Design review of a minibinder against a Clostridium nucleotide kinase

Target, a Clostridium nucleotide kinase or one domain of it: MYKNIFITGKIQCGKSTLVNKILNELTISYSGYRTLPYYENEKKSGYYIEGVNLRSKLKDKISRNTSLEKCIVLAKGFDITGVNILKRSIEDEMSKIILLDEVGILEKCCPKFIELINKCLDSKKIVIGVLKKKDDEFLKRISERKDTFIIDIEKSTDEEREIMKKRIVEYIEYIKNVFRGIEILDN

Starting binder, 64 residues: MKKKKGKSKKELREDIEEYKRLQDKLLEIAMEMQKNGNTEPSEKRFIRIEKKVKKLAKRIEKAL

The predicted pose of the binder on its target:
Amino acid sequence: MYKNIFITGKIQCGKSTLVNKILNELTISYSGYRTLPYYENEKKSGYYIEGVNLRSKLKDKISRNTSLEKCIVLAKGFDITGVNILKRSIEDEMSKIILLDEVGILEKCCPKFIELINKCLDSKKIVIGVLKKKDDEFLKRISERKDTFIIDIEKSTDEEREIMKKRIVEYIEYIKNVFRGIEILDN
Amino acid sequence: MKKKKGKSKKELREDIEEYKRLQDKLLEIAMEMQKNGNTEPSEKRFIRIEKKVKKLAKRIEKAL
């Protein structure tokens, strides 16, 4: 059974849009995080991590672009704020899904955050997320998990994405119903 | 002594596990067909498994 489902594809191909459509069509509560750009003087200055559907507003910068066109990782954003988001997402009794949007390569230098990513994947909760499309051992280990299913949408049409969405929604609803059936048996 | 009226918890667990396995197969086949195009063998396999899934779903529902 695939309890971890990731959308992948090239940058700006609509990965987060498809994930959001899936989550909106499900009647299942979710928590987790998104990563979003921030701007200074109308120029993208980096990314921040933001918790979703958590009681506390958890938000922090995770990267900053420099004048040398390089990117600096802001480790506190991952190892403090991101860790807190994931700990609370795992512990939240109301949510059954953890959103991981996006799992990429910047966090590789942030071992506490990586540990919590793995705890989400190992948990009883369903994981839905976006996985960066890059040749990288961290991302490869996630994609190669037996409980994990990867869907590449890079060359898909809007119609094909609608079909993918419907199928993923149906699959997640089946997982939810199976878990409820097991709970009844064990009681 | 076992009465002859109901499905055991063991049999229901086995049906749920097979249902999960077949749902995994349906997801894999559906995504493969979208990626590589729909073929007659893949359609027949999908339909056959879908029928099994529907029968299992009814058996599980009756036991709950």

The site on the target combined a helical stretch from M164 to L185, a strand from F149 to D152, and the N-terminal M1 and Y2. It offered aromatic and aliphatic surfaces alongside the charges of R167 and E170. The binder had two helices and began without a reliable placement on the target. All structures and binding effects described here were computed, and none was measured.

Each variant was built on the template, meaning the best design up to that point. Mutations always refer to the binder.

1. Once the binder carried M31Q, its predicted affinity rose, and this variant became the template. The binder now took a defined position, with Q31 in helix 1 resting against target F149 and I151 and hydrogen bonding to the backbone of I150. Glutamine is about as long as methionine but ends in an amide, which can pair with an exposed strand edge. That directional bond probably helped fix the helix in place.

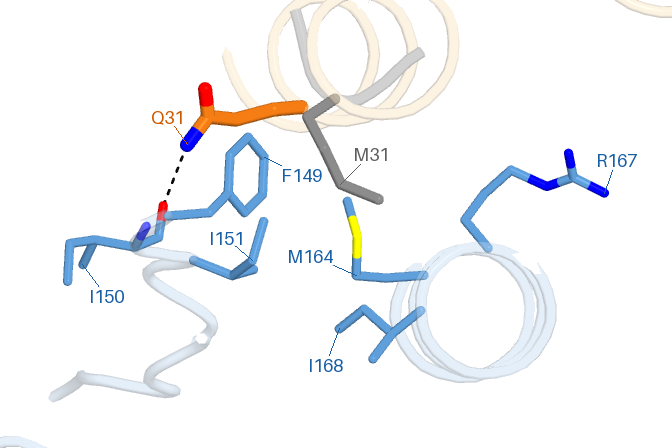
M31Q beside target F149, I150 and I151, with the old side chain in gray, the new one in orange and target residues in blue. The close-ups each come from a single predicted structure, whose polar contacts are dashed; the description keeps to bonds found in a majority of the models.

2. The A30E, L64E variant showed greatly reduced predicted binding and was discarded. In the template, A30 grazed target M164 and R167, while the terminal L64 lay against target R180 and I184. The variant could not be placed reliably. Although both positions had an arginine nearby, putting carboxylates beside methionine and isoleucine may have cost more than charge pairing could repay. Either mutation could have been responsible.

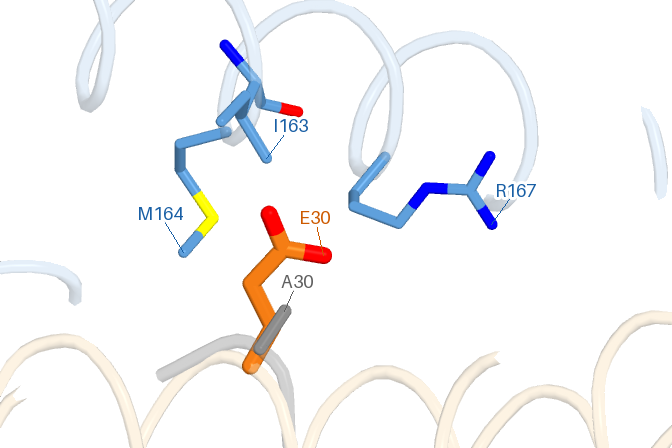
A30E near target M164 and R167, with the variant overlaid on the template's pose.

3. In the K20Y, L27Y, F46Y variant, the modelled hold on the target was much weaker, so the template stayed. Binder K20 had touched target Y174 and V178, L27 had sat among target Y2, F149 and Y171, and F46 had leaned on target R167. No dependable pose remained. A tyrosine may have been too bulky for the aromatic cluster around position 27, though the three effects could not be separated.

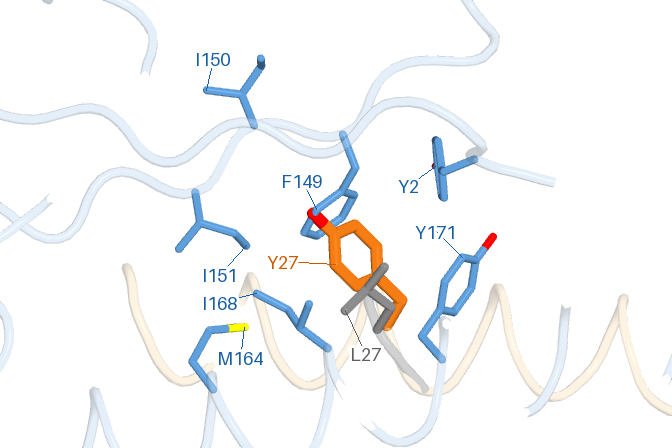
L27Y among target Y2, F149 and Y171, with the variant overlaid on the template's pose.

4. With L12M, E28H and E50Y in place, the binder fell far below the template in predicted binding and was set aside. L12 had contacted target L185, E28 had hydrogen bonded to target Y2, and E50 had sat close to the like charge of target E170. Removing that repulsion might have helped, yet the binder lost its defined position. Disturbed contacts at Y2 or L185, or the new ring's bulk, could have outweighed any relief.

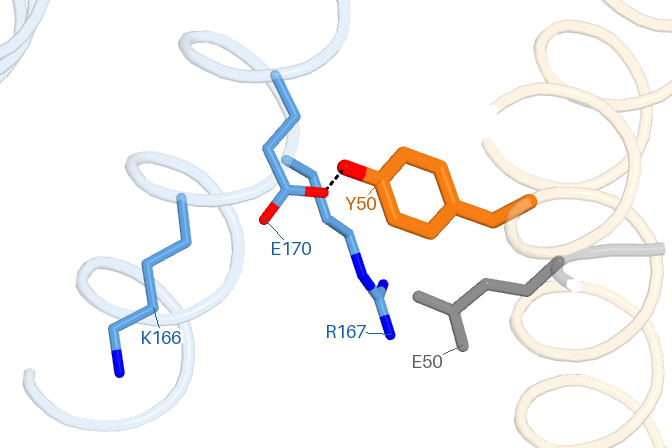
E50Y near target K166, R167 and E170.

5. Carrying K9L, the design was predicted to be a weaker binder than the template and was not kept. K9 had both lain against target L185 and hydrogen bonded to its backbone, whereas the variant's placement was uncertain. Leucine offers a nonpolar surface but no side-chain donor, which suggested that the lysine's amino group mattered.

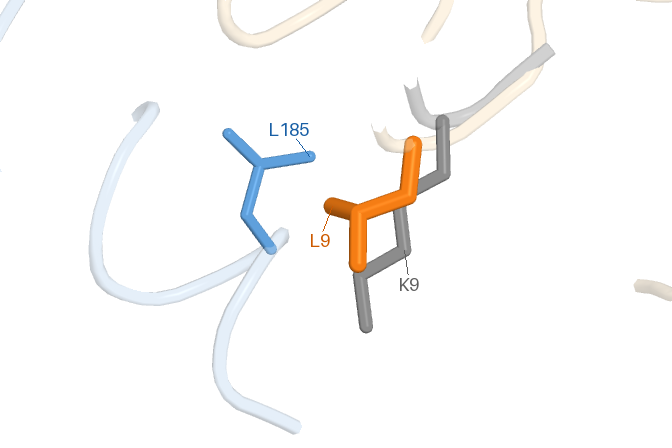
K9L beside target L185, with the variant overlaid on the template's pose.

6. When the binder carried K9W, its computed affinity fell, and the template stayed. The contacts with target L185 again gave way to an unresolved pose. Tryptophan has a donor, but on a rigid, bulky ring. Together, the two single mutations suggested that this position needed lysine's flexible reach, its charge, or both.

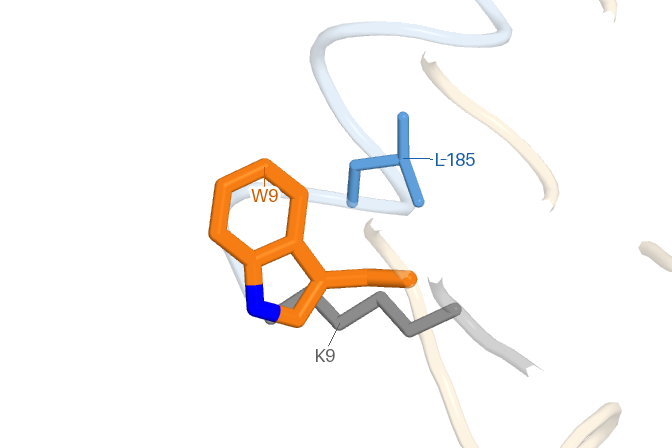
K9W beside target L185, with the variant overlaid on the template's pose.

7. The Q23S, F46Y variant showed greatly improved predicted binding and became the template. Both positions kept their partners, S23 against target Y171 and Y174, and Y46 against target R167. Elsewhere, binder I16 reached target L185 and Y19 gained a hydrogen bond to target N177, while K20 left target Y174. The smaller serine may have let helix 1 settle better over the tyrosines, but neither mutation was tested alone. F46Y, also present in variant 3, was evidently acceptable in this setting.

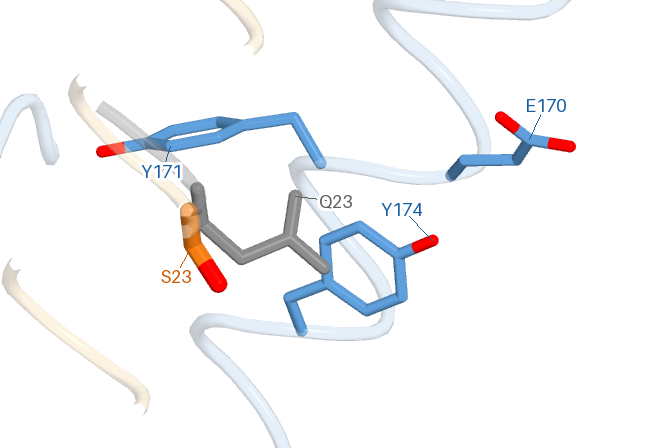
Q23S facing target Y171 and Y174.

8. In the K20Y, D24M, L64T variant, the predicted hold was much weaker, and the mutations were dropped. D24 had hydrogen bonded to target Y171 and the backbone of target M1, whereas M24 made only packing contacts, with target Y2, F149 and Y171. The binder shifted, taking position 20 from target M1 and V178 to E170, Y171 and Y174. T64 scarcely reached target I184 and no longer met R180. The lost hydrogen bonds were one plausible cause among several.

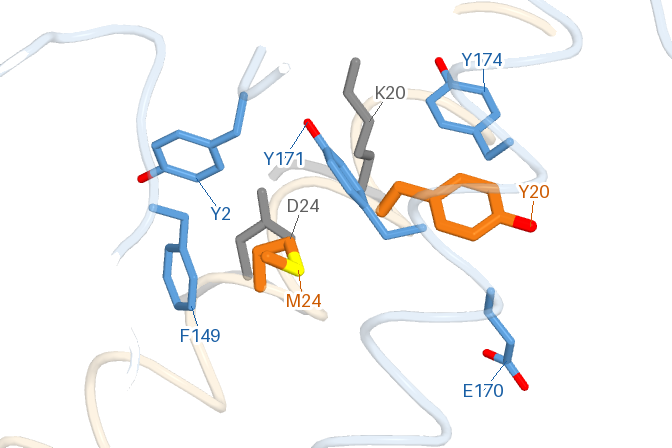
D24M and K20Y near target Y2, F149, Y171 and Y174, with the template overlaid on the new pose.

9. With K7M and Y19Q in place, the binder outperformed the template in predicted binding and replaced it. Position 7, in a loop, had no lasting target contact before or after. Q19 kept the contact with target V178 but gave up those of Y19 with target Y174 and N177, including the hydrogen bond. Binder A57 now met Y174 and binder L64 met N177, so removing the ring may have let the binder's C-terminal end approach. A contribution from K7M could not be excluded.

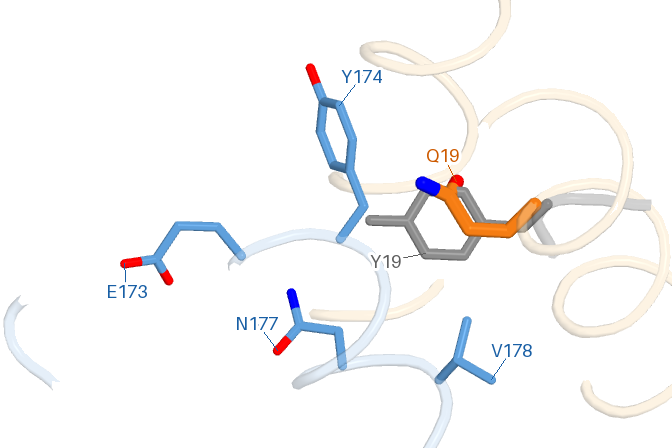
Y19Q near target Y174, N177 and V178.

10. Carrying S23M and E50M, the design was expected to bind more weakly than the template and was not kept. M23 added target I175 to the serine's two tyrosine partners, and M50 replaced a charge repulsion with packing against target E170 and Y174. However, binder D24 lost its hydrogen bonds to target M1 and Y171, bonding to the backbone of Y2 instead. The extra nonpolar contact apparently did not compensate for this rearrangement.

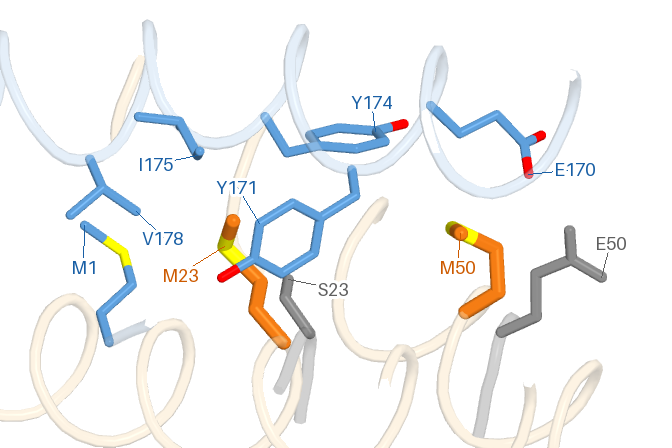
S23M and E50M near target E170, Y171, Y174 and I175.

11. When the binder carried K9Y, Q19E and V53F, its predicted affinity fell sharply, leaving the template unchanged. The original residues had touched target L185, V178 and Y174 respectively, and the variant found no convincing position. Losing K9 had already hurt twice on its own. A charge beside V178 or a large ring against Y174 may have added to the damage.

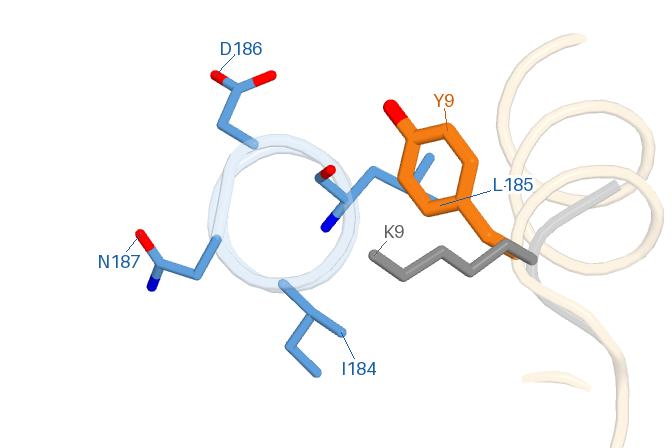
K9Y near target I184 and L185, with the variant overlaid on the template's pose.

12. The D24M, V53I variant showed reduced computed binding and was discarded. M24 lay against target M1 and Y2 but could not make the aspartate's hydrogen bonds to M1 and Y171. I53 touched target Y174 as valine had, and binder Y46 gained a hydrogen bond to target E170. As in variants 8 and 10, the decline accompanied loss of the original D24 bonds, making D24M the likelier cause.

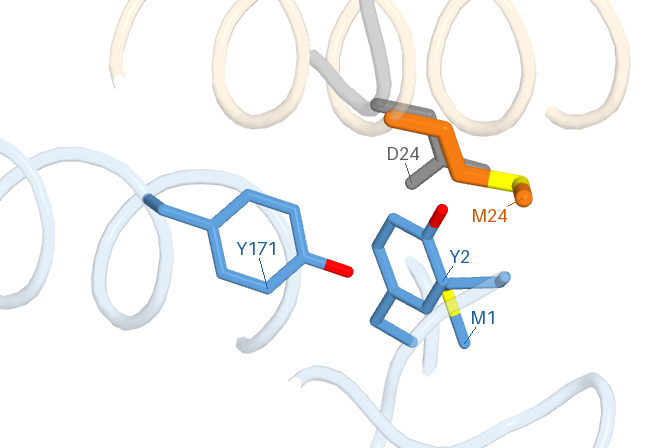
D24M beside target M1, Y2 and Y171.

13. In the K20I, A30L, M33Q variant, the modelled hold was stronger, and all three mutations entered the template. I20 touched target V178 as well as M1. L30 reached target I151, M164 and R167, where alanine had met only M164. Q33 turned a marginal contact with R167 into a hydrogen bond. Nearby, binder Q34 traded a hydrogen bond to target S156 for packing against I151 and D152. Better filling of nonpolar gaps and the new polar bond could each have contributed.

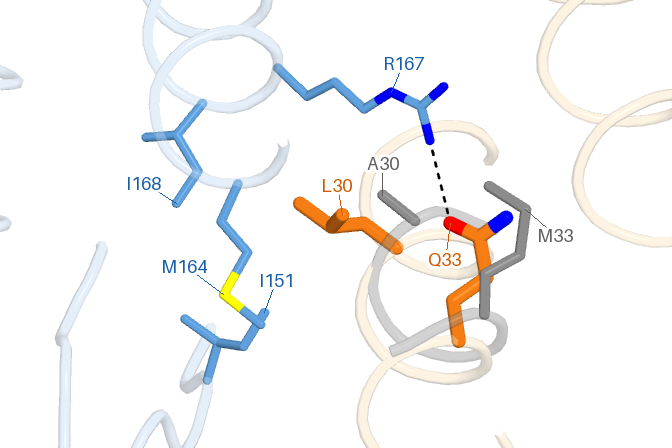
A30L and M33Q near target I151, M164 and R167.

14. With Q19L in place, the binder roughly matched the template in predicted binding, so Q19 stayed. Leucine kept the contact with target V178 and added target Y174, while binder I16 also reached V178. These additions brought no clear benefit, suggesting that position 19 accepted either a polar or a nonpolar side chain of moderate size.

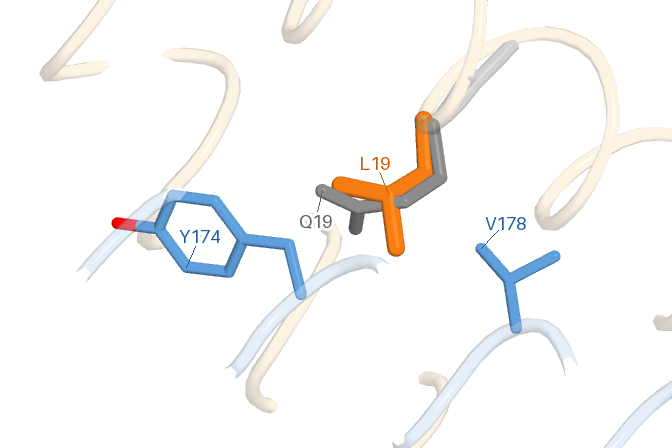
Q19L beside target Y174 and V178.

15. Carrying Q34R and V53K, the design was predicted to be a far weaker binder and was set aside. Q34 had contacted target I151 and M164 and hydrogen bonded to the backbone of D152, while V53 had rested on target Y174. In a different pose, R34 formed a salt bridge with target E160, and K53 another with target E170. These charge pairs seemed a poor exchange for the backbone bond and packing.

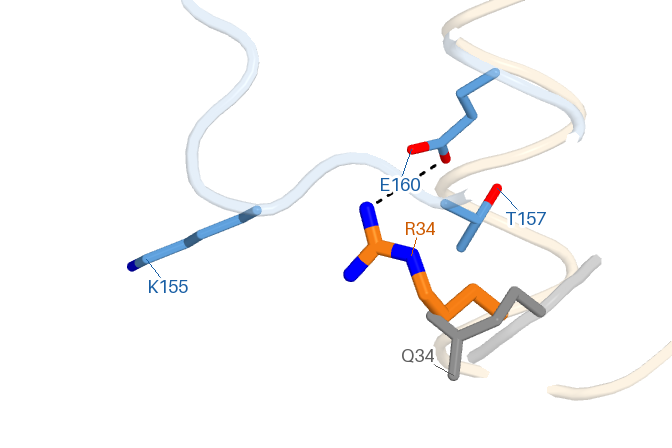
Q34R near target K155, T157 and E160, with the template overlaid on the new pose.

16. When the binder carried S23D and E43A, its computed affinity dropped steeply, and the template stayed. E43 had formed a salt bridge with target R167, whereas A43 had no persistent partner. D23 lay against target Y171, as serine had, and also against Y174. Both the lost salt bridge and the cost of shielding a carboxylate from water between aromatic rings were plausible causes.

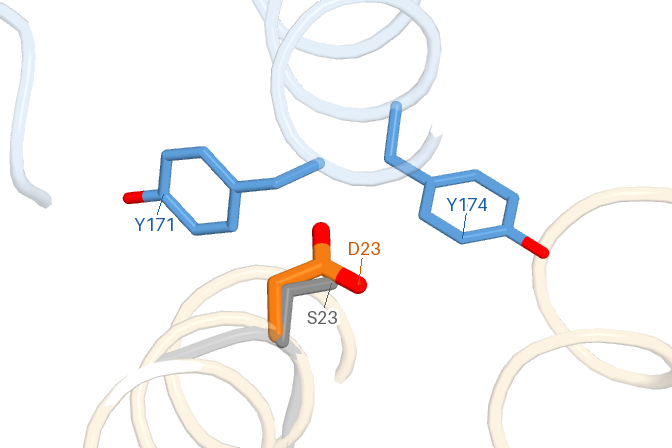
S23D facing target Y171 and Y174.

17. The E50D variant showed essentially unchanged predicted binding, and E50 was retained. The shorter side chain still placed a negative charge close to target E170, so any repulsion presumably persisted.

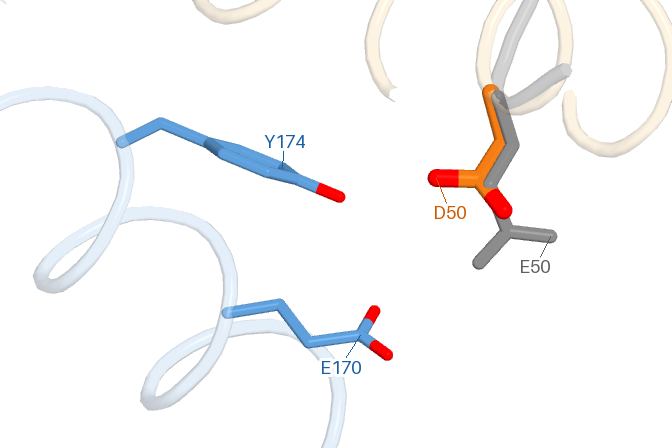
E50D near target E170 and Y174.

The best design was variant 13, which carried K7M, Y19Q, K20I, Q23S, A30L, M31Q, M33Q and F46Y. Its predicted binding was far better than the starting binder's, and its interface was modelled with confidence.

Final sequence: MKKKKGMSKKELREDIEEQIRLSDKLLEILQEQQKNGNTEPSEKRYIRIEKKVKKLAKRIEKAL

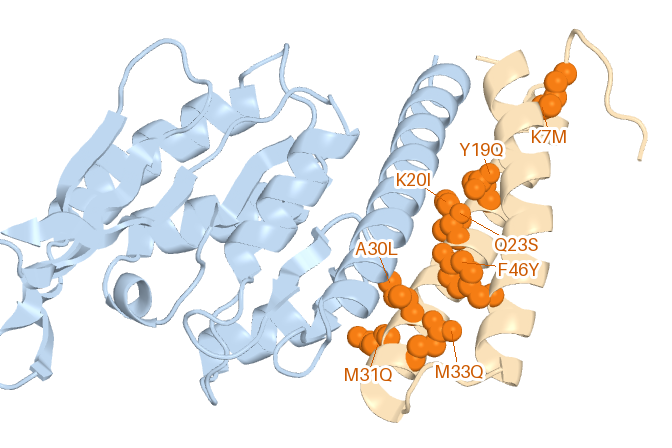
The final complex, with the target in pale blue, the binder in pale orange and side chains that differ from the start as orange spheres.

The predictions favored an interface carried mainly by helix 1, with hydrogen bonds to the target backbone spread along it: binder K9 to L185, D24 to M1, Q31 to I150 and Q34 to D152. Single mutations supported lysine at 9 and glutamine at 31, while the case for D24 and Q34 rested on combined changes. Between these anchors, the preferred design placed aliphatic side chains at 12, 16, 20, 27 and 30, a small neutral residue at 23 against target Y171, and glutamate at 28 bonding to target Y2. Binder Q33, E43 and Y46 surrounded target R167, compact V53 and A57 met target Y174, and L64 covered target I184. Position 19 accepted glutamine or leucine, and position 50 either acid.

The predictions disfavored replacing K9 with nonpolar or aromatic residues, and variants that disrupted the D24 hydrogen bonds or the E43 salt bridge. Variants with new charges at 23, 30, 34 or 53, or aromatic rings at 20, 27 or 53, also fared badly, although each carried other mutations too. Extra packing or new salt bridges did not improve predicted binding when they came at the expense of the backbone anchors.